# Reading an antibody interface on a bacterial thioredoxin family protein

Target, a bacterial thioredoxin family protein: MPEDPAGQTQIKVLGPGCPECDRLERDLMAVMSELNLPADLEHVRDVKEIACYGVMGSPALVINGKVVAVGRVPSKSQLKEWLKTVSKK

Starting antibody Fv: VH: QVQLQQSGPRLVRPSQTLSLTCAISGDLDPSKIYFWSWIRQSPSRGLEWLGRTVLKIFRYNDYAVSVKSRITVNPDTSRNQFTLQLNSVTPEDTALYYCARSDVFSPGRPLDYWGQGTLVTVSS VL: QSALTQPASVSGSPGQSITISCTGTSSDVLSDGSVSWYQQHPDKAPKVLLYDDSKRASGVSSRFSGSKSGNTASLTISGLQAEDQADYHCSSYMRYTAYVFGGGTKLTVL

A model of the two together, with the target as the first chain:
């Protein structure tokens, strides 16, 4: 299978667990529901796994392998814009 | 109301895969997003959260670091159920396994509905 | 292994008030987390009593109250009744895993 059948969007929230990680996760789910977007969302808590992304803050947001935010929770409007762009199929 | 009904084998051999199913019935608010978790309980470790998923068009994974290399929680939206798969089990995985729900938007995300529990023994 | 410490057992007489403590093994596990309390009768699944430190779950008696100060959370049961005899578990949400649970406290009503 060349692409992910869930619509190819792969989203990771990197962080060992914090209120900001929880907010980012919650806001992403709200946006994905609103957009009816079949994406994969993972909360990555393992410090060794997080380190592989080379990020210097928490939470970090990764969309399709690209780090798009570090050390902040993007606005829901920004999340919506990013997810609309990658969900063109 | 909401009910969670568990099923699956109660005896598993070491090195095999532990598999359990949690079926959900009752009235769910379709405007809400729920987490569906697996938790286990043993005399030596008490209650231990293992991982969670959602039952939506999007997929969600969050696994406890201690089991992440061995665990998969699979949603099945069409059957309104979700499963636990825990690979390469040892006798230390012997426990009473529960599924439980939490509301993604509730402060503190309390586990408000639980399944009946399934005692799984890992023994040769 | 638990990051939350509870007394193994407590006891009280009908009508009395009792308090069950839950203390984090490090200062940030509980003070930065959201505390919930669960009641578990023998051979039954846990039932949430309190969440977000002090909020009562739907249908839970006002005899149950919770508080958190620094690295210690407390569950207080006033007007103790025979049916309160159960195990009680504290949890903290968002420290190192989604949920961290205490070891549990067995309450005996004498």
């Amino acid at each position: 299978m060349p692409e992910d059948p869930a619509g190819q969007t792969q989203i990771k929230v990197l962080g060992p667990g914090c209120p900001e990680c929880d907010r980012l996760e919650r806001d992403l789910m709200a946006v994905m529901s609103e957009l009816n977007l079949p994406a994969d969302l993972e909360h990555v808590r393992d410090v060794k796994e997080i380190a592989c992304y080379g990020v210097m803050g928490s939470p970090a947001l990764v969309i399709n392998g690209k780090v798009v935010a570090v050390g902040r929770v993007p606005s829901k409007s920004q999340l919506k814009e990013w997810l609309k762009t990658v969900s063109k199929k | 109301q909401v009910q969670l009904q568990q099923s699956g084998p109660r005896l598993v051999r070491p090195s095999q895969t532990l598999s359990l199913t949690c079926a959900i019935s009752g009235d769910l608010d379709p405007s809400k997003i729920y987490f569906w978790s697996w938790i286990r309980q043993s005399p030596s470790r008490g209650l231990e959260w293992l991982g969670r998923t959602v039952l939506k068009i999007f997929r969600y994974n969050d696994y406890a670091v201690s089991v992440k290399s061995r665990i998969t929680v699979n949603p099945d939206t069409s059957r309104n159920q979700f499963t636990l798969q825990l690979n390469s089990v040892t006798p230390e995985d012997t426990a009473l396994y529960y599924c439980a729900r939490s509301d993604v938007f509730s402060p503190g995300r309390p586990l408000d509905y639980w399944g009946q529990g399934t005692l799984v023994t890992v023994s040769s | 292994q638990s990051a939350l410490t509870q007394p193994a057992s407590v006891s009280g007489s009908p009508g009395q008030s009792i308090t069950i403590s839950c203390t984090g093994t490090s200062s940030d596990v509980l003070s930065d987390g959201s505390v919930s309390w669960y009641q578990q009768h023998p051979d039954k699944a846990p039932k949430v009593l309190l969440y977000d430190d002090s909020k009562r779950a739907s249908g839970v008696s006002s005899r149950f109250s919770g508080s958190k100060s620094g690295n210690t959370a407390s569950l207080t049961i006033s007007g103790l009744q025979a049916e309160d005899q159960a195990d009680y578990h504290c949890s903290s949400y968002m420290r190192y895993t989604a949920y961290v649970f205490g070891g549990g406290t067995k309450l005996t009503v004498l």

The site spanned a helical face of the target (D22 to S33), a strand (A39 to V44) with the residues following it, and a loop around G17. Heavy CDR-H2 ran along the strand, CDR-H3 met the helix, and light CDR-L3 reached the loop. Antibody residues are labelled heavy or light and numbered sequentially along each chain.

All structures and binding effects were computed, and none was tested experimentally. Each variant was compared with the working design, the best up to that point.

## 1. Heavy F35I and heavy Y60P

Both original rings touched target M29, and heavy Y60 also lay against L41 and hydrogen-bonded to E25. With both mutations present, the hold on the target was predicted to loosen greatly. No reliable pose emerged. Proline may have distorted the strand-pairing segment, but neither mutation was tried alone.

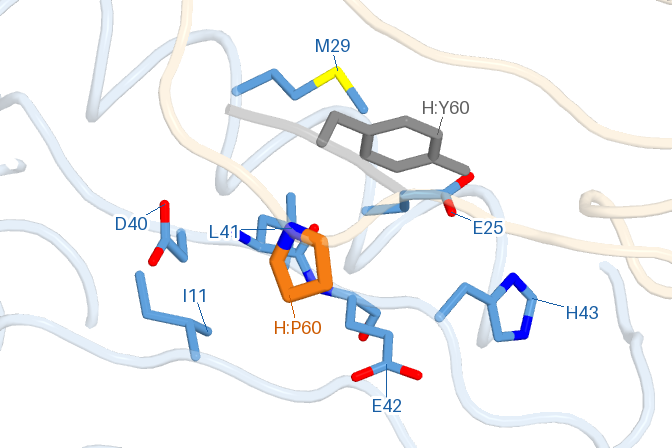
Heavy Y60P is overlaid on the earlier pose near target E25, M29 and L41, with the old side chain gray, the new orange and target residues blue. Each close-up shows one of several predicted models, with close polar atoms joined by dashes; the description keeps to bonds found in a majority of the models.

## 2. Heavy Y60W

Here the tyrosine touching target E25, M29 and L41 became tryptophan. Computed binding was essentially unaltered, and the starting design stayed. Tryptophan kept the packing without the E25 hydrogen bond, suggesting that an aromatic surface mattered more than the hydroxyl.

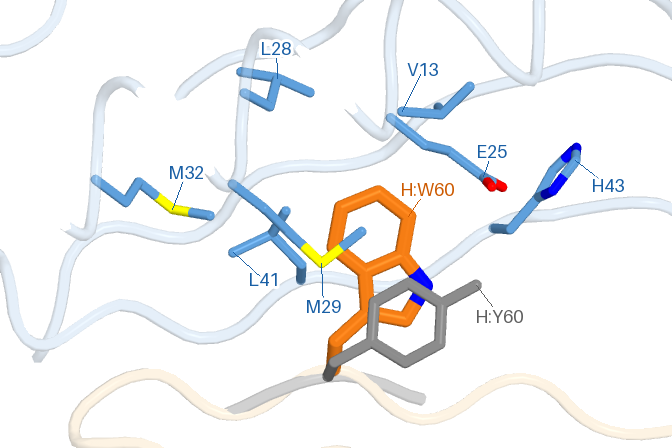
Heavy Y60W is shown with target E25, M29 and L41.

## 3. Heavy V104I and light Y96L

Heavy V104 rested on target R26 and M29, while light Y96 grazed target P16 and R45. The modelled variant held on about as tightly as the working design and was not retained. Both replacements reproduced the old contacts, which probably explains the tolerance.

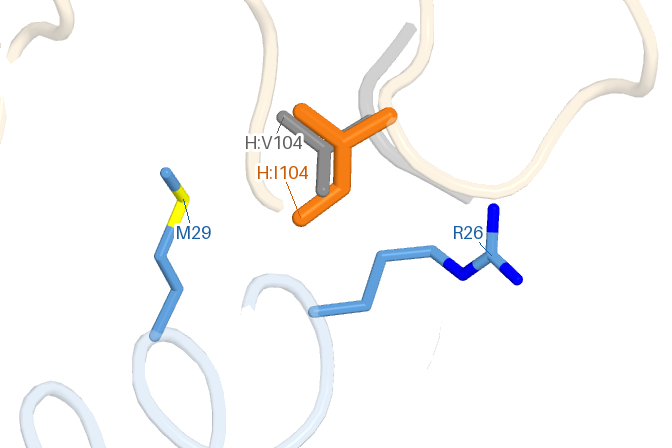
Heavy V104I appears beside target R26 and M29.

## 4. Heavy F58V and light Y96F

Heavy F58 sat among target M29, M32, S33 and A39, and light Y96 skimmed target P16 and R45. This variant's predicted hold was weaker. Light F96 settled against target P16, but heavy V58 reached only M32. Lost packing at heavy 58 was the likelier cause, though the pairing left that uncertain.

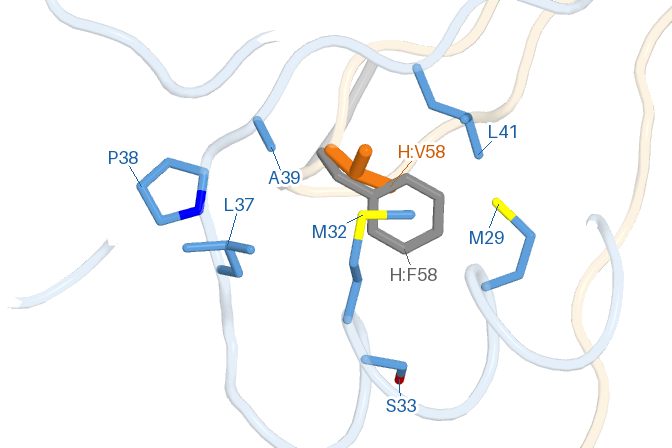
Heavy F58V is drawn among target M29, M32, S33 and A39.

## 5. Heavy K32S and heavy R109Y

Heavy K32 had no lasting target contact, whereas heavy R109 formed salt bridges with target D22 and E25. Once mutated, the antibody was expected to bind much as before, and neither change was kept. Heavy S32 remained unengaged, and heavy Y109 hydrogen-bonded to target R26, perhaps offsetting the lost bridges.

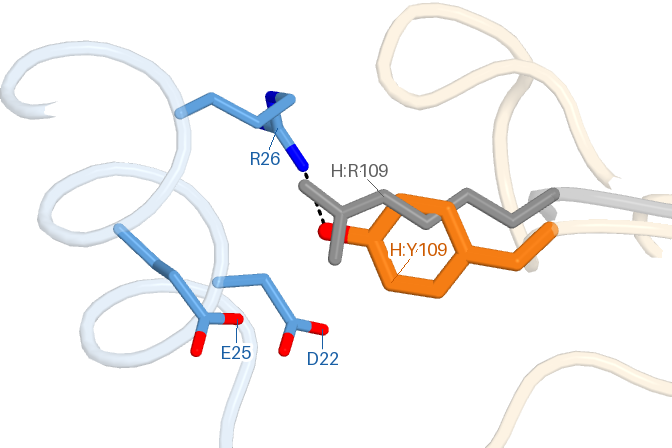
Heavy R109Y is shown near target D22, E25 and R26.

## 6. Heavy F58L

Leucine replaced the ring spanning target M29, M32, S33 and A39. Predicted affinity was far lower. Leucine retained the methionines but lost S33 and A39, so hydrophobicity alone seemed insufficient without the ring's reach from helix to strand.

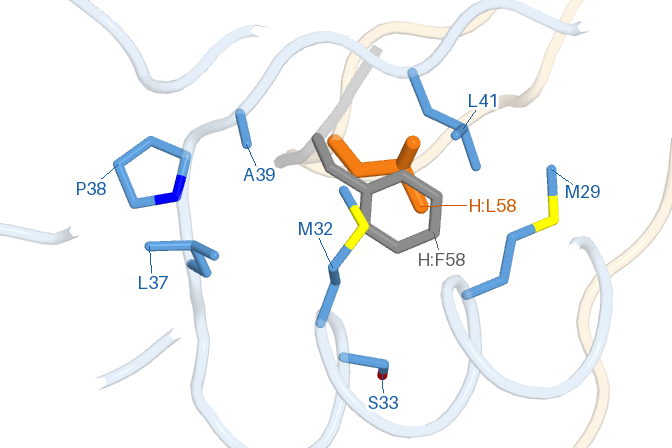
Heavy F58L appears with target M29, M32, S33 and A39.

## 7. Heavy F105Q

Heavy F105 leaned on target R26 and A30. With glutamine there, binding was predicted to hold roughly steady, and the working design stood. Glutamine still touched target R26, implying that the ring and its A30 contact added little.

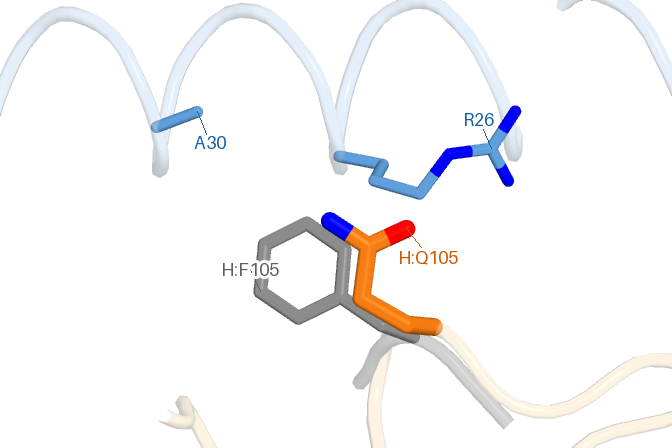
Heavy F105Q is drawn beside target R26 and A30.

## 8. Heavy F58I

The phenylalanine contacting target M29, M32, S33 and A39 became isoleucine. Computed binding was weaker. Like leucine, isoleucine kept only the methionines, again suggesting a need for the ring. Light R95 gained contact with target G17, but the contacts did not clearly explain why isoleucine cost less than leucine.

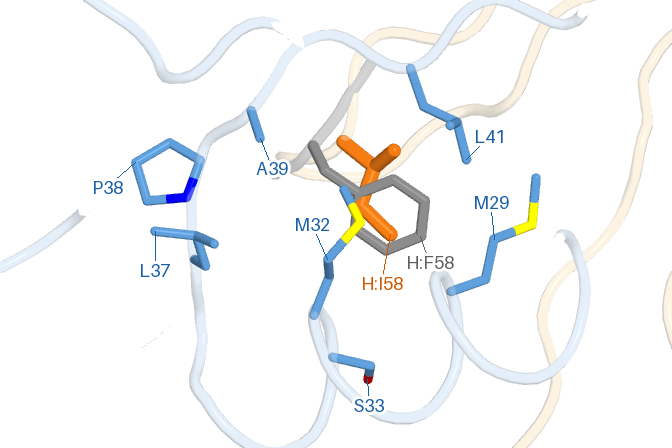
Heavy F58I is shown among target M29, M32, S33 and A39.

## 9. Light R95P

Light R95 only brushed target G17. After mutation, the antibody was predicted to hold on about as tightly as the working design, so arginine stayed. Proline pressed against target G17 and its backbone hydrogen-bonded to R45, apparently for little net gain.

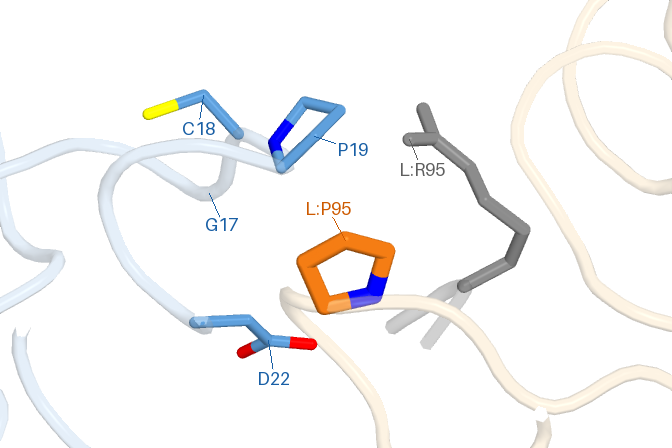
Light R95P appears near target G17, C18 and P19, with the old antibody overlaid on the new pose.

## 10. Heavy V104R and light M94V

Heavy V104 touched target R26 and M29, and light M94 touched target G17 and C18. In this variant, the modelled hold was weaker. Heavy R104 formed a salt bridge with target D22 but left M29, while light V94 made no stable contact. Heavy R52 also lost its bridge to target E25. The new arginine may have disturbed existing interactions, although its effect was not isolated.

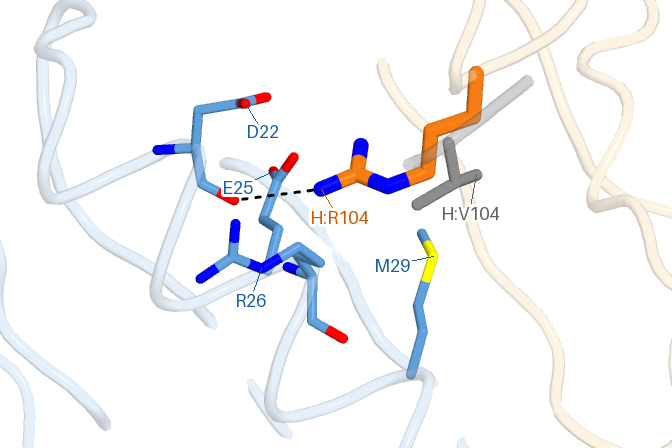
Heavy V104R is drawn with target D22, E25, R26 and M29.

## 11. Light M94G

This mutation removed the side chain lying against target G17 and C18. The antibody was then predicted to bind more tightly, and the variant became the working design. Glycine merely grazed target P16, G17 and R45, so contacts did not explain the gain. Less bulk or greater backbone freedom may have helped the loop settle.

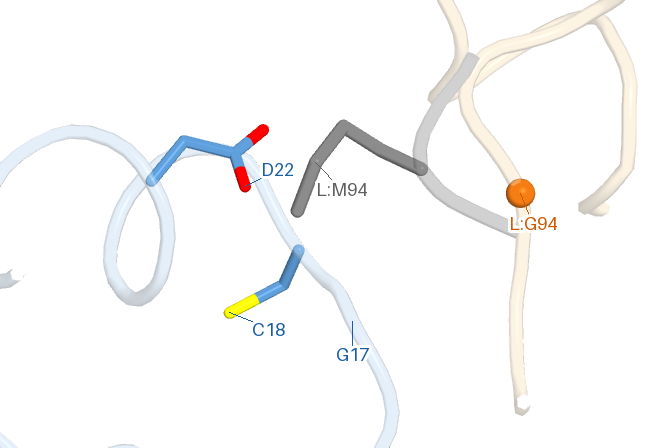
Light M94G is shown near target G17, C18 and D22.

## 12. Heavy R59I and heavy Y60K

Heavy R59 paired its backbone with target A39 and L41 and touched D40. Heavy Y60 covered target E25, M29 and L41. After these mutations, computed affinity was lower. Heavy I59 simply rested on target L41, while heavy K60 bonded to that residue's backbone and formed a salt bridge with target E42. The strand pairing appeared to have rearranged unfavorably.

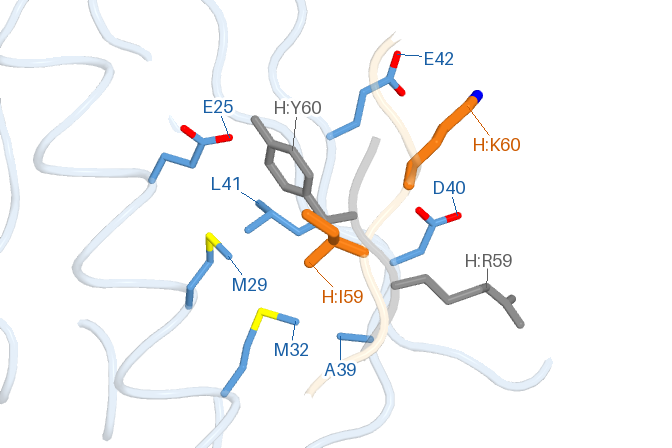
Heavy R59I and Y60K appear with target E25, M29 and A39 to E42.

## 13. Heavy N61A

Heavy N61 made backbone hydrogen bonds with target L41 and H43 and touched E42. With alanine present, the hold was predicted to tighten, and the mutation joined light M94G in the working design. The backbone bonds survived while the E42 contact disappeared. Alanine plausibly preserved the pairing without the cost of partly burying a polar amide.

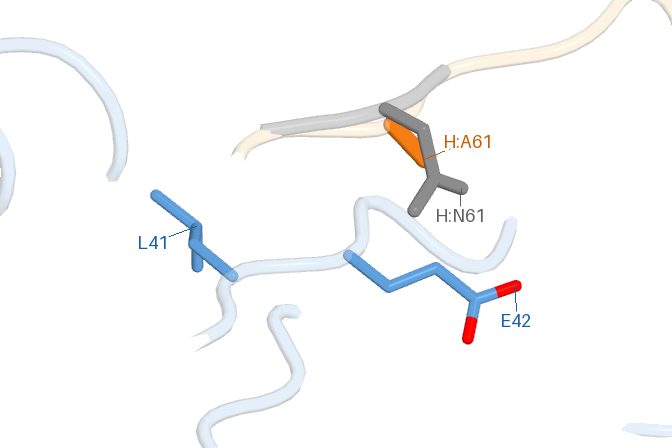
Heavy N61A is drawn beside target L41 and E42.

## 14. Heavy Y60K

Lysine, now unaccompanied, replaced the tyrosine against target E25, M29 and L41. Computed binding was much weaker. The pose shifted, lysine again engaged target L41 and E42, and heavy R52 lost its bridge to target E25. Since tryptophan was tolerated, an aromatic ring here probably helped keep the loop seated.

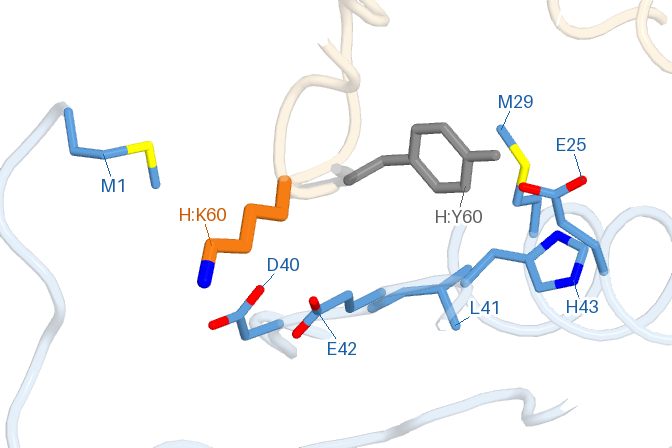
Heavy Y60K is shown with target E25, M29, L41 and E42.

## 15. Heavy F35R and light Y93R

Heavy F35 contacted target M29, and light Y93 contacted target D22. The modelled variant held on more tightly than the working design and replaced it. Heavy R35 formed a salt bridge with target E25, which heavy R109 relinquished. Light R93 bridged to target D22 and lay along G17, C18 and P19. Arginines likely suited this acidic patch, but neither mutation could be credited separately.

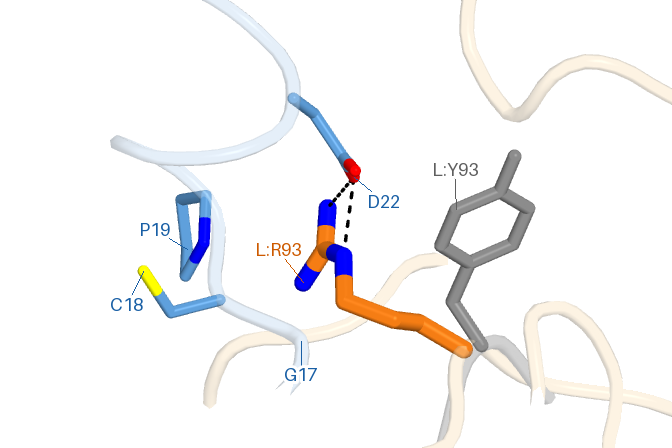
Light Y93R appears near target G17, C18, P19 and D22.

## What the target wants from a binder

The best design combined heavy F35R and N61A with light Y93R and M94G. It was predicted to bind far better than the start, with a confidently modelled interface.

Final design: VH: QVQLQQSGPRLVRPSQTLSLTCAISGDLDPSKIYRWSWIRQSPSRGLEWLGRTVLKIFRYADYAVSVKSRITVNPDTSRNQFTLQLNSVTPEDTALYYCARSDVFSPGRPLDYWGQGTLVTVSS VL: QSALTQPASVSGSPGQSITISCTGTSSDVLSDGSVSWYQQHPDKAPKVLLYDDSKRASGVSSRFSGSKSGNTASLTISGLQAEDQADYHCSSRGRYTAYVFGGGTKLTVL

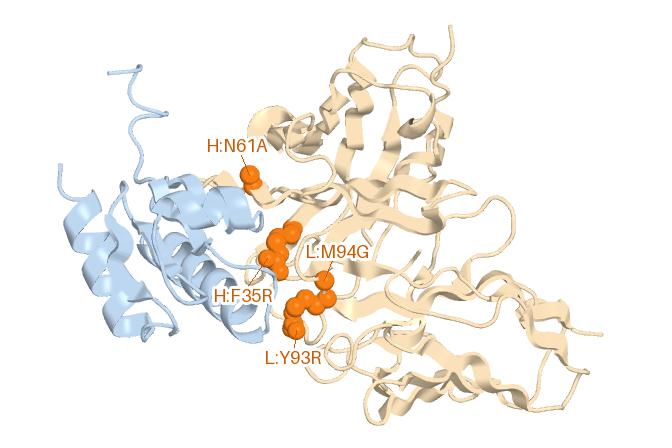
The final complex shows the target in pale blue and the antibody in pale orange, with mutated side chains as orange spheres.

The predictions favored an interface carried by CDR-H2: phenylalanine at heavy 58 against target M29, M32, S33 and A39, an aromatic at heavy 60, and backbone pairing from heavy 59 and 61 to the target strand. They preferred small residues at heavy 61 (alanine) and light 94 (glycine), and arginines together at heavy 35 and light 93, facing target E25 and D22. Heavy 105 and 109 were more permissive.

They argued against aliphatic replacements at heavy 58 and lysine at heavy 60. Proline at heavy 60 and arginine at heavy 104 were also suspect, though each was seen only alongside another mutation. A new salt bridge did not improve predicted binding where it came with disrupted packing around heavy 58 or 60.